# A nanobody against a CheY-like receiver domain, swap by swap

The target is a CheY-like receiver domain-containing protein from Owenweeksia hongkongensis. Every structure and binding outcome here is computed, not measured.

Target sequence: MTHNPPIKVLYVDDEPINTTLFKINFKKHFEVILSMSGEEALAKLEANEDIDVVVSDFKMPGLNGVEFIREANEKYGQRPSVILTGFDTNKDIEEAMQDGNVNALLHKPMDKEELIETVNKCYKNFHPSL

Starting nanobody: QVQLVESGGGSAQPGGSLRLSCAVSGSDDEIDYMGWFRQAPGKQRELVARILIKKDTTNYADSVKGRFTISRDNGWNTVYLQSNSLKPEDSAVYYCNVAFYDKKKRVSILYWGQGTQVTVSS

Computed backbone of the complex, before any changes:
């Protein structure tokens, strides 16, 4: 546990095995909330005003990760958001970083220590007075 | 460790000027872009100006076009915002940001400074 209280992370991924693995791998480092879709994640943000960081897969049915994050920021305010992608280049992700909606991009396969470091950096850099 | 330090904020009269600076240190990673955002009380952060490094192009918010100019030094260590013809609605905390790409780790991270206050009297 790197923070007290721990950073509260919303993890969004439409594949159940990935959400389970995320919880197992990161529950000792973060307080983890899971979602299976962008739509479910929006409901979680509405219900949990204290979510610190969003980590989302990009490619999901319905709302993709960028669409979800932009809607989340518009409806529920801005917070650091991280996109996970298996693709080398995507204009939508680049534009979302350039407009400040996406704060970090990690390419899959996800390394545990790189994700922990990225979340911590995004949290610290987004909330410098905290 | 990456550090972004803004300076040059303060008070101005309508029609006045301020020059904001942002010193960037702590990384040898590739810079994708540098920019300025602002946040007024009760509002979300909004883009003011940015430089796309590889394309060597600039973008400005419509509200500041013709009044503000973004620039950088030759060493790529400092980004500036020359803010002319200031209006009360320009009052906000101004943040610089920089996007770094770590090619080895394949991670892109956007870093924000701590902000500098600009107050234009009404």

Numbering is sequential along each chain. The binder's CDR3 runs alongside a target strand, with R106, S108 and L110 forming backbone hydrogen bonds to target H107, L105 and N103. Binder Y33, R50 and L52 gather around Q98 on a target helix.

## K105A and V107T

Binder K105 forms a salt bridge with target E117 and rests on E114, while binder V107 lies against target L106. Are K105A and V107T worth keeping? No, predicted binding falls sharply. T107 still meets target L106, but A105 only grazes E114. The lost charge pair, a hydroxyl beside leucine, or both may be responsible.

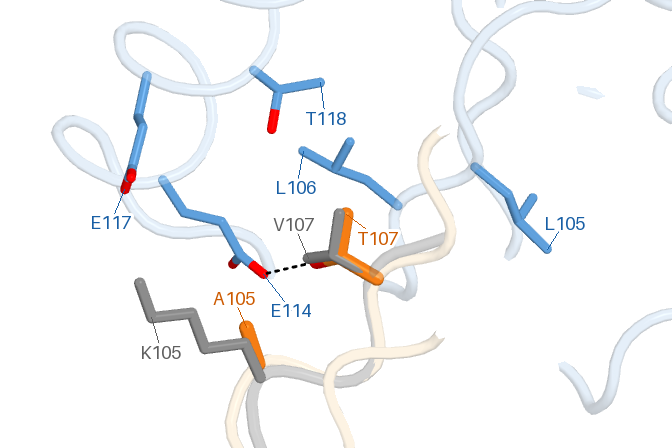
K105A and V107T near target L106, E114 and E117, with old side chains gray, new ones orange and target residues blue. Only one of the repeated predictions is pictured each time, with dashes for its possible hydrogen bonds; the discussion ignores those that don't recur across predictions.

## F100L

Binder F100, in CDR3, has no lasting target contact. How does F100L affect predicted binding? Hardly at all. Leucine also stays clear of the target, which probably explains the indifference. The starting design remains the incumbent, the best so far.

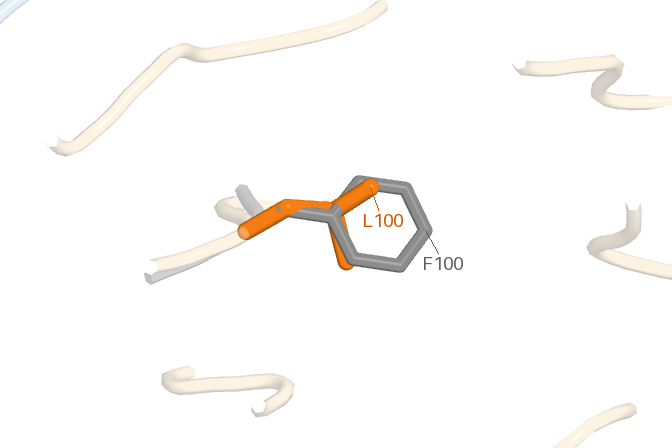
F100L, with no target residue close enough to draw.

## R106T

Binder R106 leans on target H107, and their backbones pair. Is binding lost with R106T? Yes, heavily, in the prediction. The mutant cannot be placed reliably on the target. Threonine, branched close to the backbone, may fit this part of the loop poorly.

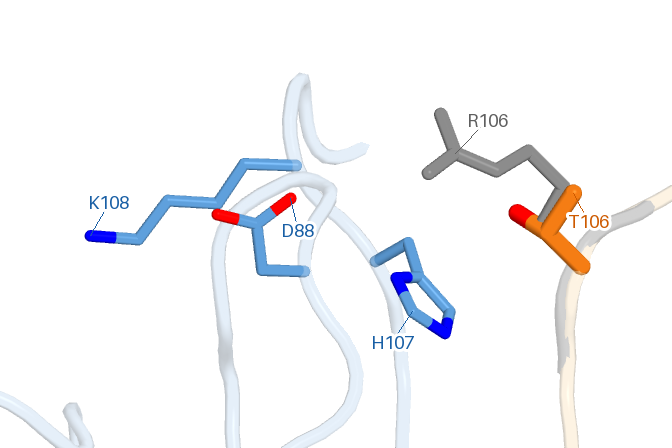
R106T near target D88, H107 and K108.

## V107D and Y111D

Binder V107 and Y111 touch target L106 and N125, respectively. True or false: V107D with Y111D costs binding? True, the predicted loss is large, and no dependable pose emerges. Burying charged aspartate against leucine is probably costly, though either swap could contribute.

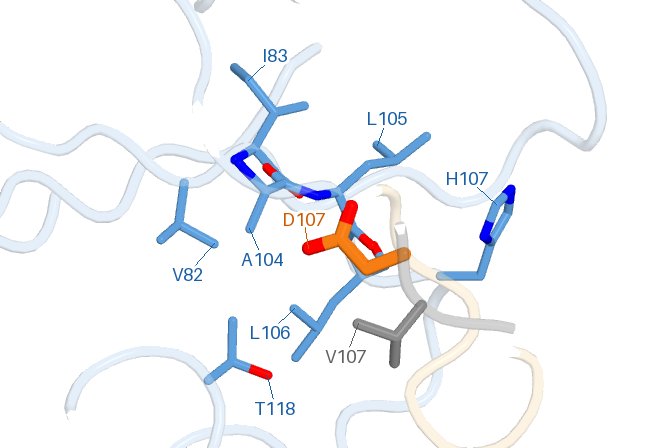
V107D laid onto the earlier design's pose, near target L105, L106 and T118.

## Y33Q and L52Y

Binder Y33 in CDR1 hydrogen-bonds to the backbone of target M97 and, like L52 in CDR2, touches target Q98. Gain, loss or no change from Y33Q with L52Y? A large predicted loss, leaving the binder's placement uncertain. Removing one ring or adding the other may spoil the fit around this helix.

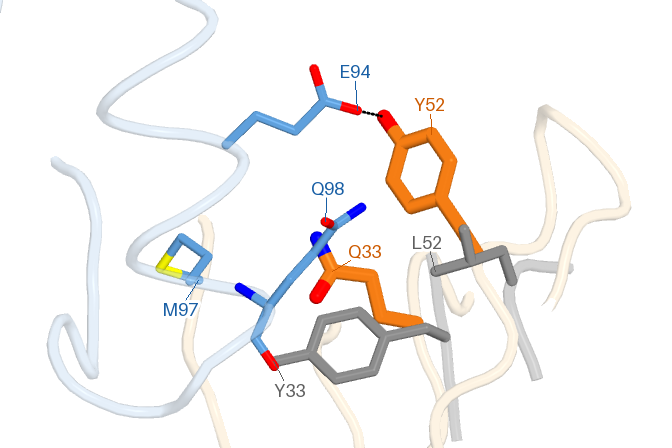
Y33Q and L52Y near target E94, M97 and Q98.

## Y33F and S108T

Binder Y33 bonds to the backbone of target M97; binder S108 touches that methionine and pairs with target L105. Are Y33F and S108T worth adopting? Yes, predicted binding improves, and this mutant becomes the incumbent.

F33 gives up the hydrogen bond but lies against target M97 and Q98, while T108 keeps serine's contacts. Binder R50 loses its bond to target Q98, and binder R106 its backbone pairing with H107. Better nonpolar packing around the methionine may outweigh these losses, though neither swap is tested alone.

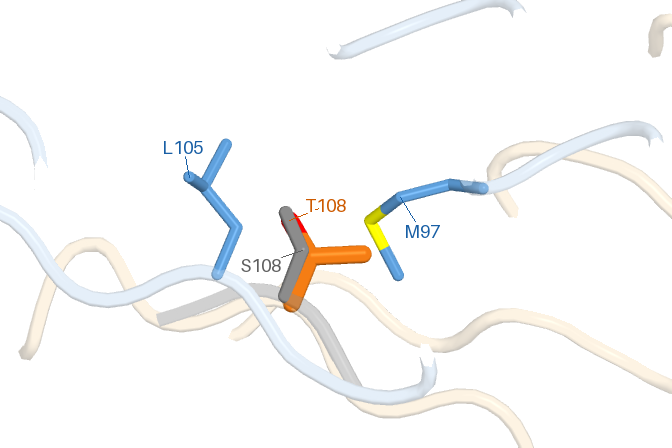
S108T near target M97 and L105.

## L52Y

Binder L52 rests on target Q98. How does L52Y alone affect binding? Very little in the model, so the incumbent stays. Y52 merely brushes target E94 and Q98, while contacts elsewhere come and go. This casts suspicion on Y33Q in the earlier pair, although the background differs.

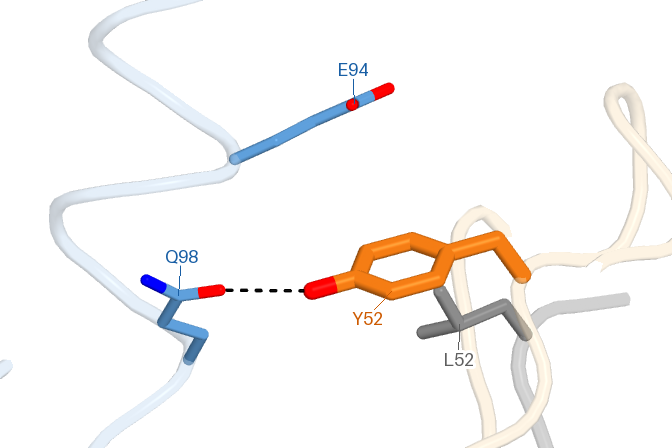
L52Y near target E94 and Q98.

## T108N and I109L

Binder T108 meets target M97 and L105, and binder I109 meets target T118 and K121. Is binding lost with T108N and I109L? No, it is predicted to hold level, and neither is adopted. N108 retains the backbone pairing, and L109 contacts target A104 and K121. Preserving the strand and a bulky hydrophobic side chain seems sufficient.

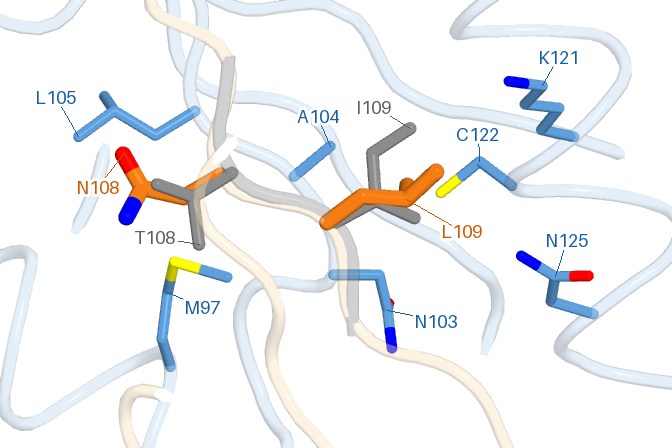
T108N and I109L near target M97, A104, L105 and K121.

## R106S and V107I

Binder R106 touches and hydrogen-bonds to target H107, and binder V107 sits on target L106. True or false: R106S with V107I costs binding? False; predicted binding is about the same, and the incumbent stands. S106 keeps the bond without the packing, while I107 additionally reaches target E114. The effects may be small or may cancel.

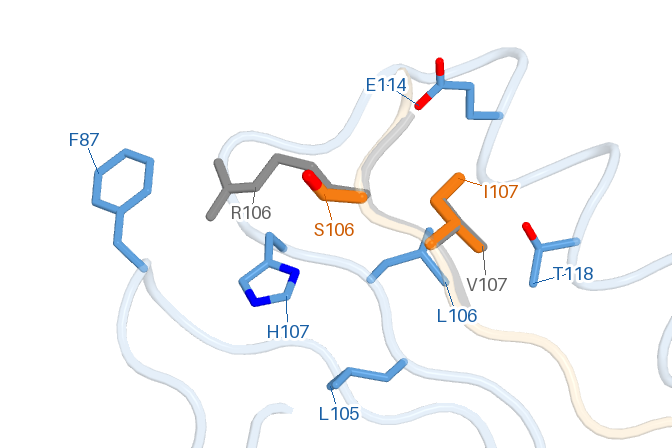
R106S and V107I near target L106, H107 and E114.

## V107I and L110V

Binder V107 touches target L106, while binder L110 lies against target N103 and pairs with its backbone. Gain, loss or no change from V107I with L110V? A predicted gain, and both are carried forward. I107 again adds target E114, and V110 preserves leucine's contacts. Isoleucine's extra carbon may fill space, but the credit belongs to the pair.

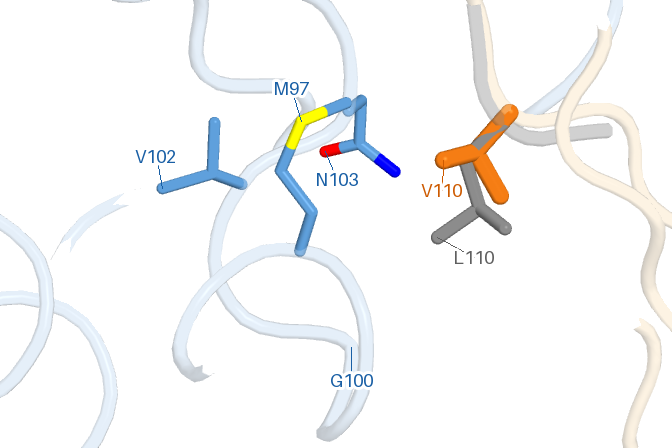
L110V near target M97, G100 and N103.

## D29L and I53V

Neither binder D29 in CDR1 nor I53 in CDR2 steadily touches the target. Are D29L and I53V worth keeping? Not especially; modelled binding barely changes. Their replacements also sit outside the interface, presumably with little to influence.

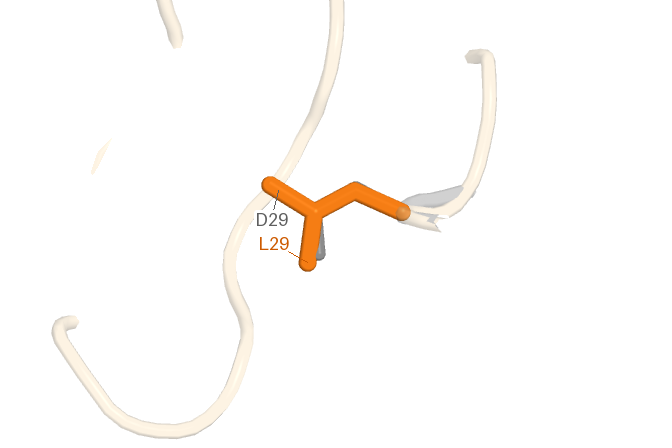
D29L, with no target residue close enough to draw.

## I107L and Y111W

Binder I107 contacts target L106 and E114, and binder Y111 contacts target N125. How do I107L and Y111W affect predicted binding? Negatively. L107 trades target E114 for T118, which binder I109 stops touching, and W111 adds target K121. Binder K105 also approaches that lysine, so charge repulsion and rearranged packing are plausible causes.

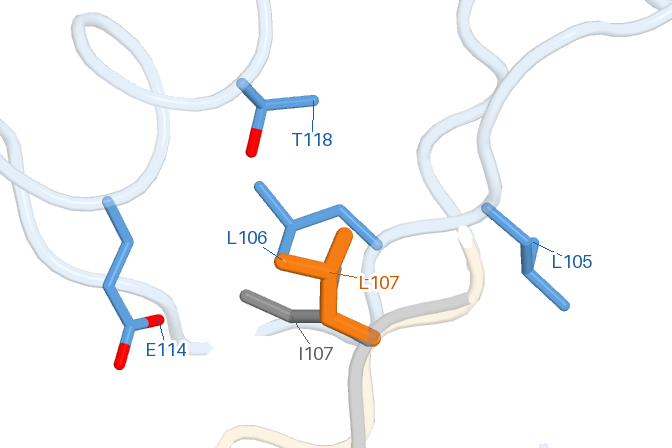
I107L near target L106, E114 and T118.

## I109Y and Y111G

Binder I109 and Y111 rest on T118 and N125 along a target helix. Is binding lost with I109Y and Y111G? Yes, the computed decline is steep. Neither new residue holds a contact, and binder R106 loses its bond to target H107. Tyrosine may not fit isoleucine's place, and glycine has no side chain to pack.

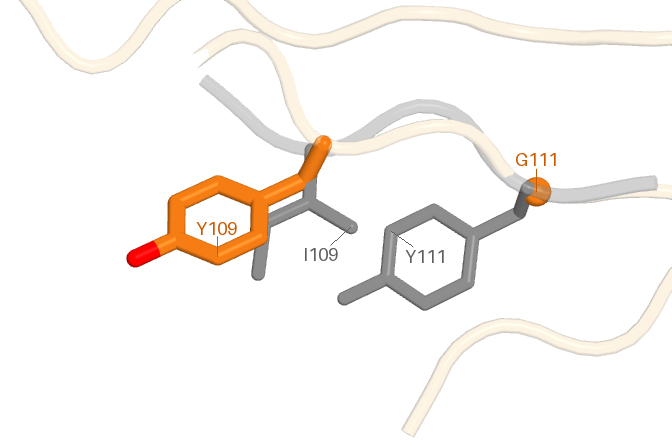
I109Y and Y111G, with the old binder laid onto the new pose and no target residue close enough to draw.

## I109A and Y111I

The same binder pair, I109 and Y111, covers target T118 and N125. True or false: I109A with Y111I costs binding? True, a great deal is predicted to go. A109 only skims target M97, N103 and A104, I111 scarcely reaches target N125, and the bond to target H107 again disappears. Smaller side chains probably leave the helix poorly covered.

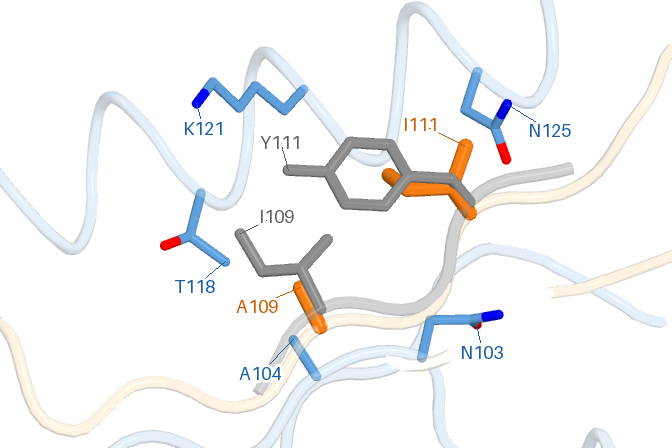
I109A and Y111I near target A104, T118 and N125.

## R50K

Binder R50, in CDR2, now lies against target Q98 without a hydrogen bond. Gain, loss or no change from R50K? A gain in predicted binding, making this the incumbent. K50 hydrogen-bonds to Q98. The charge is unchanged, so lysine's slimmer tip may simply place a donor better.

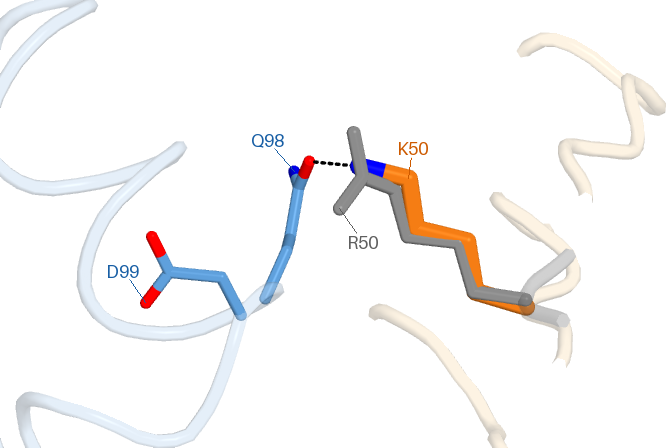
R50K near target Q98 and D99.

## R106S and I109T

Binder R106 touches and bonds to target H107, while binder I109 leans on target T118. Are R106S and I109T worth adopting? No, predicted binding drops sharply. S106 keeps only the bond, and T109 leaves T118 to graze target N103 and A104. Since R106S is tolerated alongside V107I, the smaller, polar T109 is the likelier cause, though it is not isolated.

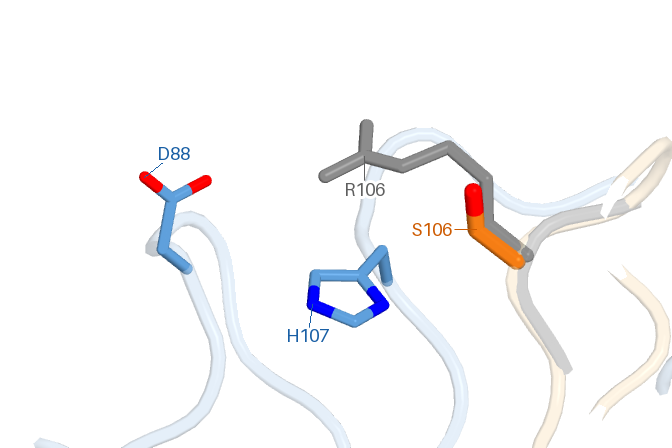
R106S near target D88 and H107.

## What does this target want?

The best design carries Y33F, R50K, V107I, S108T and L110V. It is predicted to bind far better than the start, with a confidently modelled interface.

Final sequence: QVQLVESGGGSAQPGGSLRLSCAVSGSDDEIDFMGWFRQAPGKQRELVAKILIKKDTTNYADSVKGRFTISRDNGWNTVYLQSNSLKPEDSAVYYCNVAFYDKKKRITIVYWGQGTQVTVSS

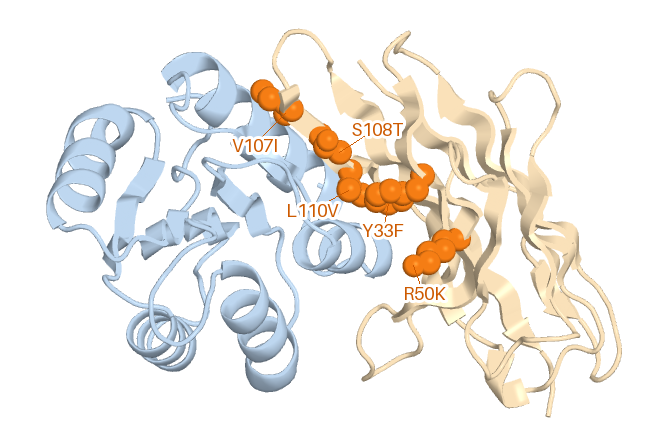
The final complex, with the target pale blue, the binder pale orange and changed side chains as orange spheres.

The predictions favor a CDR3 whose backbone at 108 and 110 pairs with target L105 and N103, with threonine and valine serving well there. Around that pairing, they favor binder K105 opposite target E117, isoleucine at 107 against target L106 and E114, a bulky aliphatic residue at 109, and tyrosine at 111 on target N125. Around target M97 and Q98, they favor phenylalanine at binder position 33 and lysine at 50, while 52 accepts leucine or tyrosine.

They disfavor mutants with polar or acidic residues at binder position 107, alanine at 105, threonine at 106, glutamine at 33, small or aromatic residues at 109, or no ring at 111. Most of these lessons come from paired swaps; among the gains and losses, only R50K and R106T are isolated.